The target is a phosphotyrosine protein phosphatase I domain-containing protein from Oomycota.

Target sequence: MVGVLFLCLGNICRSPAAEGVFKGLVARDGKMSAYDIDSCGTGGGASNWYKPNGFSYHEGDSADSRMKKEAKKRGYTLSSKSRPLTPEDLRRFDHIICMDSNNVRAVHEAATFWAPSTLRSPRPRSPS

Starting nanobody, numbered sequentially along the chain: QVQLVESGGGLVQAGGTLKLSCAASGSISSLDRMAWYRQAPGKQRELVASITRDGDTNYADSVKGRFTISKDNAENTLYLRMNSLKPEDTAVYYCKAMGSVGYVIDAYWGQGTQVTVSS

The two are predicted to dock like this:
């Protein structure tokens, strides 16, 4: 099982689209059982998204309606709900595919903050 | 393209000492941080200690003062020296490395080494 996590700032446009397309391609090849596929964000502009009691803009939102419509025209369904990256994601996924260099920096900043606190999650939520 | 192999686990009495090793090979120049995780039966895998490329170290509260993470860059080997071991430290210990190339962050895991602490 190969874990692949797509990641952007808000988790409403780029990463849901990448997730939906990748799921569609994997399903077409009959290989869904070989992959664990999801997407998430880095707080949507909030400075405290990875900290205790932190905030993540867009959390719970569906992907952008224009993006969903365009993806559907191309045969892909985007069903994700926005959520922030969590410490569990760093254990669960083998590949985190970021959309820009700011995303990469945000992941490393969160990983550094979480390093001494394996028993605490700044944002313990179910993705939906 | 990065392989991690742990060794040094075993059975030890409470209060004892073990030193775990994790040999890294492959495309290791891209690694930004390395860490030890552990997983006890029926529990989630949890971070124990980490070290960055710059040598900054961090520890879980449950092991601080008892465990020491270190890295030998000449040997490309990560270590965990575990002192004052407790039965609660019983777990499979995993080496992890994390690195970035472009916009892709990759995680690499070893297969784990068992540590059993008897009372």
């Amino acid at each position: 099982m190969v874990g692949v996590l797509f990641l952007c700032l808000g988790n409403i446009c780029r990463s849901p689209a990448a997730e939906g397309v990748f799921k569609g391609l994997v399903a077409r090849d009959g290989k869904m059982s070989a992959y664990d596929i999801d997407s998430c964000g880095t707080g949507g502009g909030a400075s405290n998204w990875y900290k205790p009691n932190g905030f993540s803009y867009h959390e719970g939102d569906s992907a952008d309606s224009r993006m969903k419509k365009e993806a559907k025209k191309r045969g892909y369904t985007l069903s994700s709900k926005s959520r922030p990256l969590t410490p569990e994601d760093l254990r669960r996924f083998d590949h985190i595919i970021c959309m820009d260099s700011n995303n990469v920096r945000a992941v490393h900043e969160a990983a550094t903050f979480w390093a001494p606190s394996t028993l605490r999650s700044p944002r313990p939520r179910s993705p939906s | 393209q990065v392989q991690l192999v742990e060794s040094g686990g075993g059975l030890v009495q409470a209060g004892g000492t073990l030193k775990l090793s994790c040999a890294a090979s492959g495309s290791i120049s891209s690694l930004d941080r390395m860490a030890w995780y552990r997983q006890a039966p029926g529990k989630q895998r949890e971070l124990v200690a980490s070290i960055t490329r710059d040598g900054d170290t961090n520890y879980a509260d449950s092991v601080k003062g008892r465990f020491t993470i270190s890295k030998d860059n000449a040997e490309n080997t990560l270590y965990l020296r575990m002192n004052s071991l407790k039965p609660e430290d019983t777990a499979v210990y995993y080496c992890k490395a994390m690195g970035s190339v472009g916009y892709v962050i990759d995680a690499y895991w070893g297969q784990g080494t068992q540590v059993t602490v008897s009372s």

All structures and binding outcomes described here were computed, not measured.

## Round 1: Arg33Pro + Tyr59Phe + Ser100Ala

Computed binding went down with Arg33Pro + Tyr59Phe + Ser100Ala. Arg33 in CDR1 had hydrogen-bonded to target Thr112, and Ser100 in CDR3 to target His108, both on one helix. Neither new side chain could make such a bond, which may explain the decline. In CDR2, Phe59 lost a marginal contact with target Pro116, and the whole nanobody shifted.

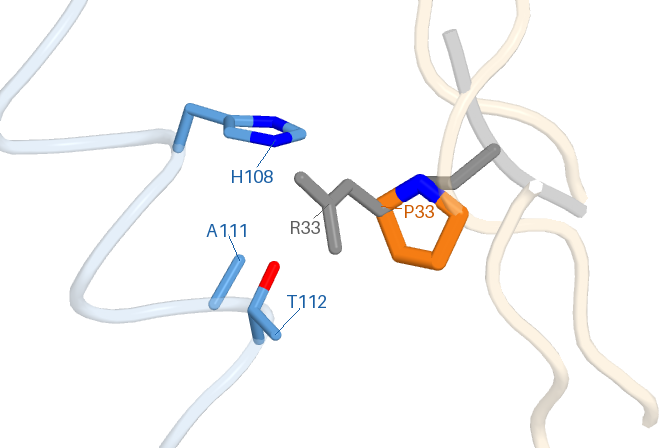
Arg33Pro is shown near target His108, Ala111 and Thr112, with the old side chain gray, the new one orange and target residues blue. Dashes in these pictures mark polar contacts in a single prediction; the discussion ignores those that don't recur across predictions.

## Round 2: Asn58Gly

Asn58Gly, in CDR2, sent computed binding sharply up and gave the new lead. Asparagine had rested against target loop residues Ala115 and Pro116, whereas glycine only grazed Pro116 and Ser117. Binder Arg33 also gained packing against target Ala111. Removing the side chain probably let the nanobody settle more comfortably beside this loop.

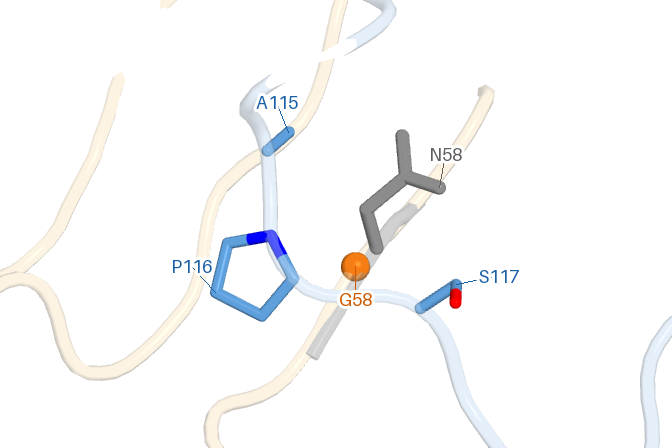
Asn58Gly is shown beside target Ala115, Pro116 and Ser117.

## Round 3: Arg33Ile + Met98Phe + Asp106His

By the model, Arg33Ile + Met98Phe + Asp106His was less likely to bind than the current lead. Ile33 still touched target Ala111 but gave up arginine's hydrogen bonds to Thr112 and the His108 backbone, a plausible cost. In CDR3, Phe98 reached target Leu90, and His106 preserved the bond to target His95.

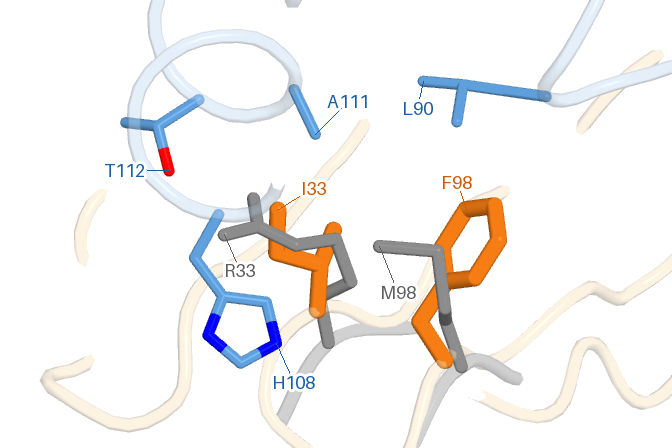
Arg33Ile + Met98Phe is drawn with target Leu90, His108, Ala111 and Thr112.

## Round 4: Arg33His + Tyr103Leu + Ala107Asp

With Arg33His + Tyr103Leu + Ala107Asp, computed binding fell steeply. His33 still bonded to the target helix, and Leu103 in CDR3 kept the backbone pairing with target Cys98 while covering less surface. Asp107, however, lost alanine's backbone bond to target Asp94. The pose moved, and binder Lys96 let go of the target Leu90 backbone. Repulsion between the two aspartates was a possible cause, though it was not tested alone.

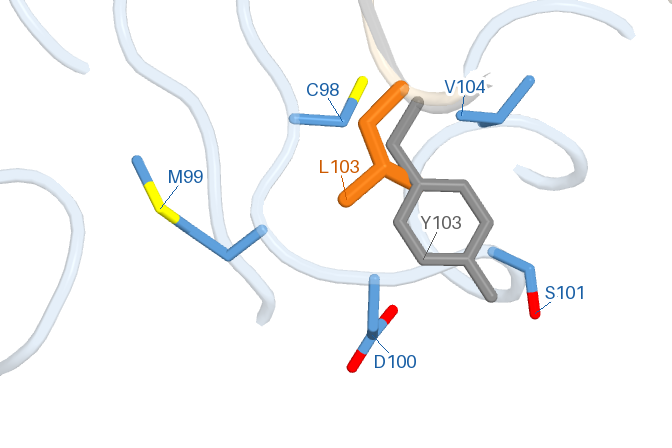
Tyr103Leu appears with target Cys98 through Ser101 and Val104.

## Round 5: Arg33Leu + Gly58Leu + Tyr59Lys

Arg33Leu + Gly58Leu + Tyr59Lys made binding far less likely in the model. The nanobody could not be placed reliably, so there were no new contacts to interpret. The replacements had removed arginine's hydrogen-bonding group, restored bulk at position 58 and taken away a ring that lay against target Thr118 in the current lead.

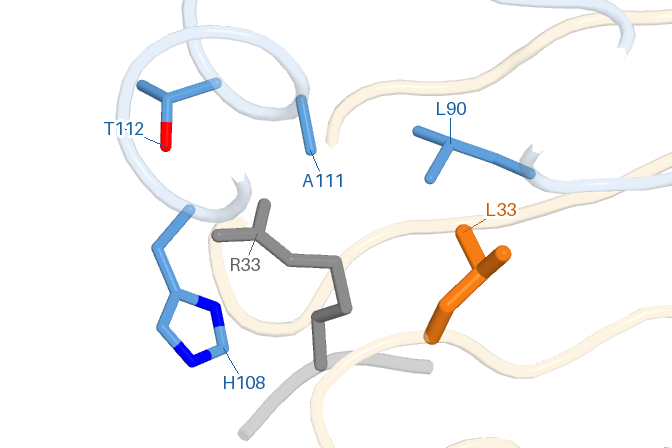
Arg33Leu is shown with target Leu90, His108, Ala111 and Thr112.

## Round 6: Thr52Leu

Thr52Leu left computed binding about level and was not kept. This CDR2 threonine had no stable partner, and leucine merely brushed target Thr112, suggesting a peripheral position. Elsewhere, binder Ala107 lost its packing against target Asp94.

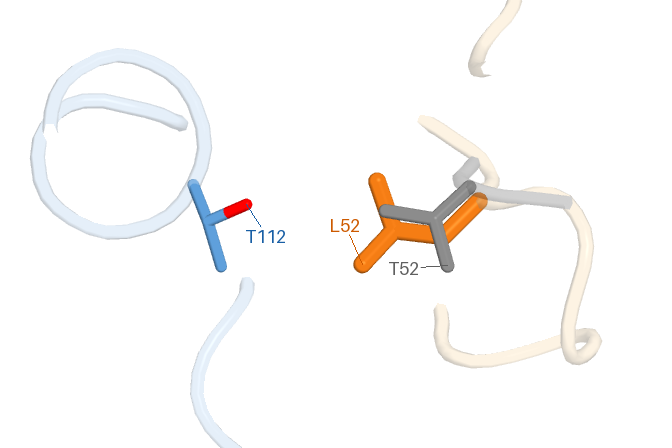
Thr52Leu is drawn near target Thr112.

## Round 7: Arg33Lys + Tyr59Trp + Asp106Thr

Computed binding dropped for Arg33Lys + Tyr59Trp + Asp106Thr. Lys33 retained the charge but bonded only to the target Ala111 backbone, hinting that arginine's branched, multiple-donor tip mattered beyond charge. Trp59 moved its backbone bond from target Pro116 to Ser117 and leaned on Leu119, while Thr106 still bonded to target His95.

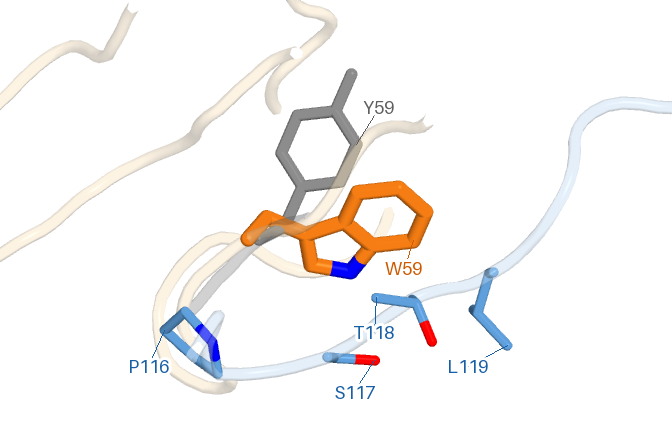
Tyr59Trp appears alongside target Pro116 through Leu119.

## Round 8: Asp106His

On its own, Asp106His made little difference to computed binding, and the current lead stood. Histidine hydrogen-bonded to target His95 as aspartate had, so a negative charge seemed unnecessary here. That pointed to the other two replacements as the source of the loss in round 3.

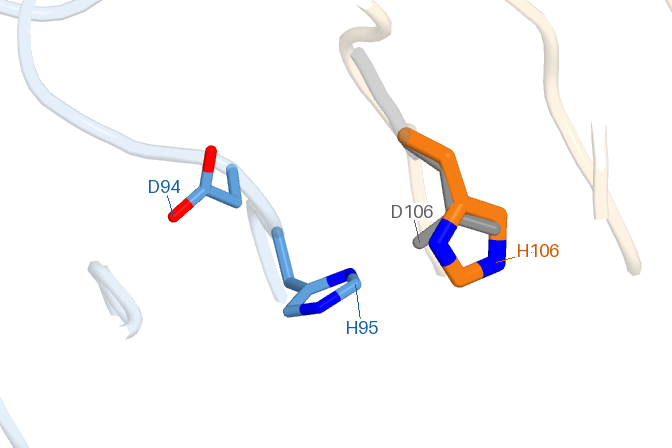
Asp106His is shown with target Asp94 and His95.

## Round 9: Arg53Ser + Gly58His + Ala107Gly

The model judged Arg53Ser + Gly58His + Ala107Gly much less likely to bind. CDR2 position 53 had no lasting contact either way. His58 pressed against target Ala115 and Pro116 as asparagine once had, and binder Arg33 lost its bond to the target His108 backbone, consistent with renewed crowding. Gly107 kept the backbone bond to target Asp94 but lost the packing, which may also have contributed.

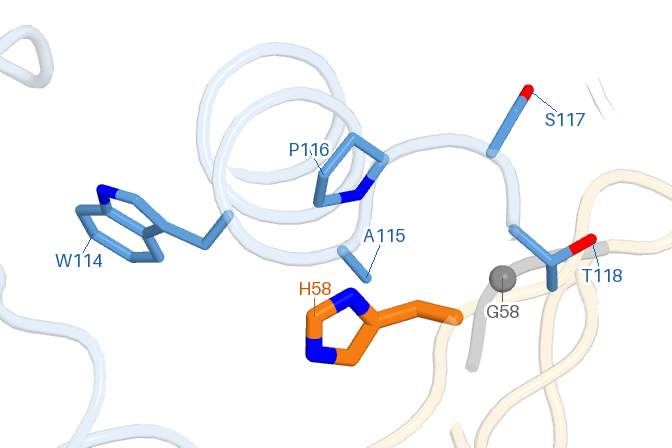
Gly58His is drawn beside target Trp114 through Thr118.

## Round 10: Thr52Leu + Ser100Ile + Tyr103Leu

Computed binding went up with Thr52Leu + Ser100Ile + Tyr103Leu, and all three were carried forward. Leu52 skimmed target Thr112, and Ile100, like serine before it, lay lightly against target Val104 and His108. Leu103 held the backbone pairing with target Cys98 and packed against Cys98 and Asp100, a smaller footprint than tyrosine's.

Binder Arg33 traded a bond to the backbone of target His108 for one to Ala111, while binder Asp32 and Ile105 lost some packing. These contacts did not readily explain the gain, but Leu103 was evidently tolerated, casting more suspicion on its companions in round 4.

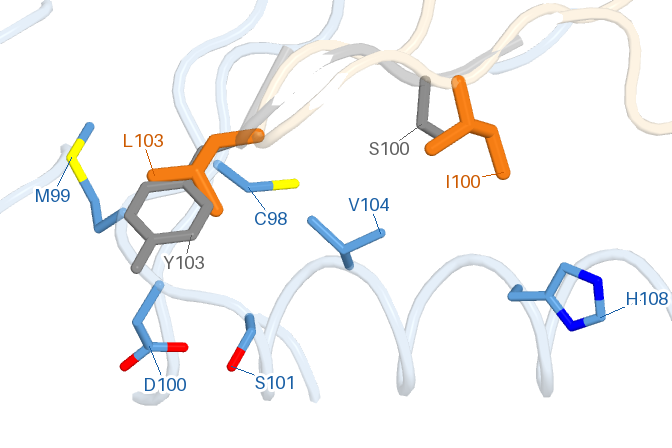
Tyr103Leu + Ser100Ile appears with target Cys98 through Ser101, Val104 and His108.

## Round 11: Asp56Thr + Tyr59Gln + Ala107Leu

Asp56Thr + Tyr59Gln + Ala107Leu was more likely to bind, by the model, and became the current lead. In CDR2, position 56 still had no steady partner and position 59 stayed marginal. Leu107 retained the backbone bond to target Asp94 and packed against both Asp94 and Leu90, while framework Leu47 gained contact with target Ala115. The hydrophobic contact with Leu90 was the most visible explanation, although no variant isolated it.

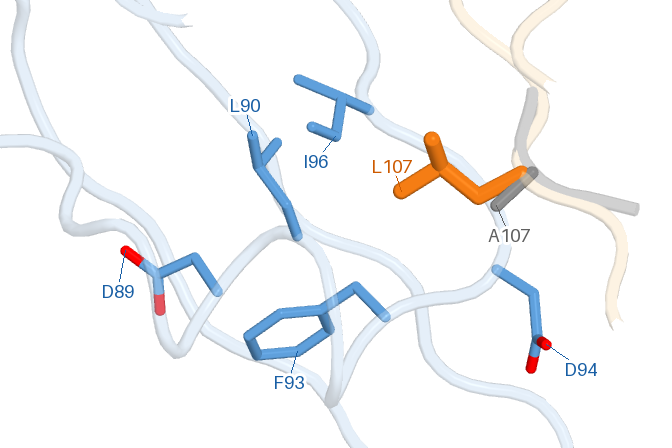
Ala107Leu is shown among target Asp89, Leu90, Phe93, Asp94 and Ile96.

## Round 12: Gln59Val + Ile105Arg + Leu107Phe

A large fall in computed binding followed Gln59Val + Ile105Arg + Leu107Phe, and no dependable pose emerged. In the current lead, CDR3 Ile105 paired with the backbone of target Ile96 and sat against target Cys98 and Val107. A charged arginine would probably suit that nonpolar patch poorly, though the bulkier Phe107 or the change at 59 could have shared the blame.

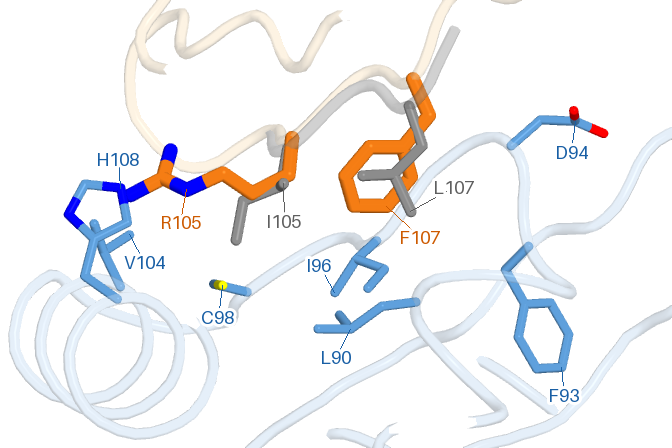
Ile105Arg + Leu107Phe is drawn with target Leu90, Phe93, Asp94, Ile96, Cys98, Val104 and His108.

## Round 13: Gly58Asn + Gln59Tyr + Ile100Ser

Restoring three starting residues through Gly58Asn + Gln59Tyr + Ile100Ser brought computed binding down. Asn58 again met target Ala115, and Tyr59 found no stable contact. Ser100 exchanged isoleucine's packing against target Val104 for a hydrogen bond to His108. The decline despite that bond fitted the earlier preference for glycine at 58, without excluding a role for the other two positions.

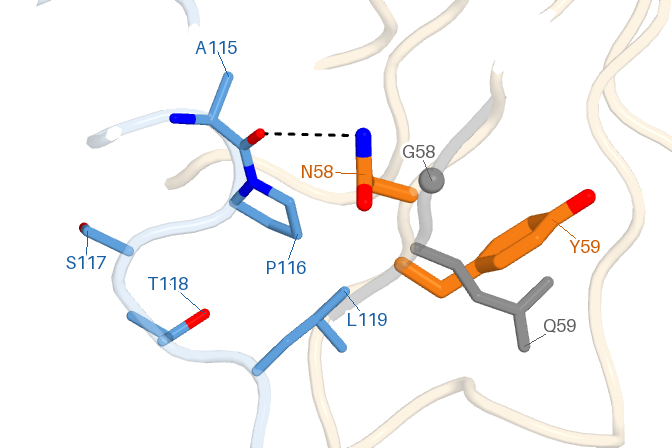
Gly58Asn + Gln59Tyr appears beside target Ala115 through Leu119.

## Round 14: Asp32His + Ile100Leu + Asp106Trp

Binding became less likely in the model with Asp32His + Ile100Leu + Asp106Trp. In CDR1, His32 bonded to target Thr112 and the His108 backbone, but its neighbor Arg33 lost its hold on target His108 and Ala111, as though the two competed for the helix. Leu100 still touched target Val104. Trp106 lay against target His95 without the former hydrogen bond, another possible cost.

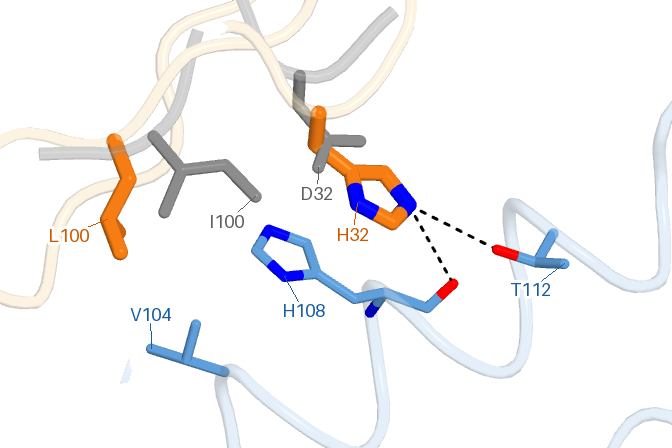
Asp32His + Ile100Leu is shown with target Val104, His108 and Thr112.

## Round 15: Asp32His + Leu103His + Leu107Asn

Asp32His + Leu103His + Leu107Asn drove computed binding far down. His32 lacked aspartate's hydrogen bond to target His108, and binder Arg33 again lost target His108 and Ala111. His103 added a bond to the backbone of target Ser101, and Asn107 to those of target Leu90 and Phe93, but the packing of Leu107 was gone. The new polar bonds may not have repaid the cost of shedding water.

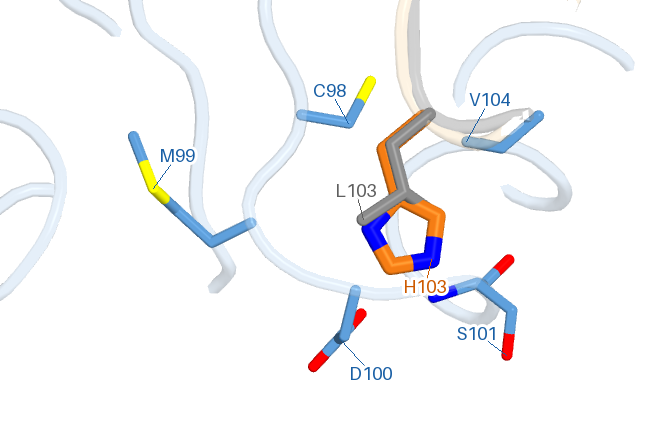
Leu103His is drawn with target Cys98 through Ser101 and Val104.

## The resulting design

The best design was the lead from round 11, with computed binding far above the start and a confidently predicted interface. It carried Thr52Leu + Asp56Thr + Asn58Gly + Tyr59Gln + Ser100Ile + Tyr103Leu + Ala107Leu.

Final sequence: QVQLVESGGGLVQAGGTLKLSCAASGSISSLDRMAWYRQAPGKQRELVASILRDGTTGQADSVKGRFTISKDNAENTLYLRMNSLKPEDTAVYYCKAMGIVGLVIDLYWGQGTQVTVSS

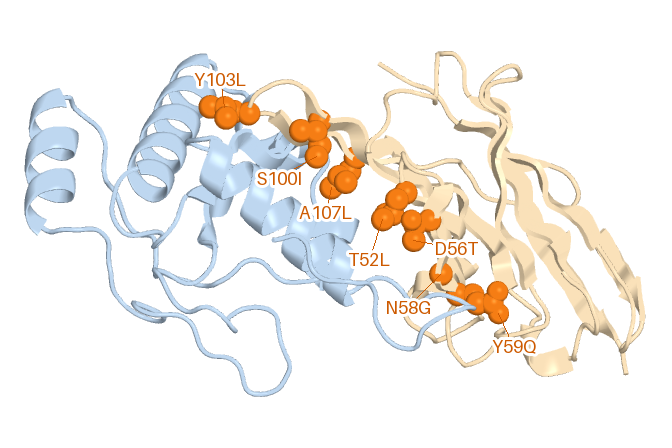
The final complex is shown with the target pale blue, the binder pale orange and side chains that differ from the start as orange spheres.

## What the target wanted

The predictions favored a CDR3 running along the target's strand, with binder positions 103, 105 and 107 paired backbone to backbone with target Cys98, Ile96 and Asp94. Aliphatic side chains suited them: leucine, isoleucine and leucine, respectively. Between these, binder Val104 contacted target Ile97, and either aspartate or histidine at 106 could bond to target His95. Binder Ile100 rested on target Val104, Lys96 bonded to the target Leu90 backbone, and framework Tyr37 and Trp109 lay against target Arg91.

At the target helix bearing His108, Ala111 and Thr112, the model preferred the hydrogen bonds of binder Asp32 and Arg33. Beside the target's Ala115–Pro116 loop it favored glycine at 58, the only replacement shown to raise computed binding by itself.

The predictions argued against bulk at 58, replacing Arg33, histidine at 32, arginine at 105 and polar side chains at 107. These warnings came mostly from combined replacements, so the share of each remained uncertain.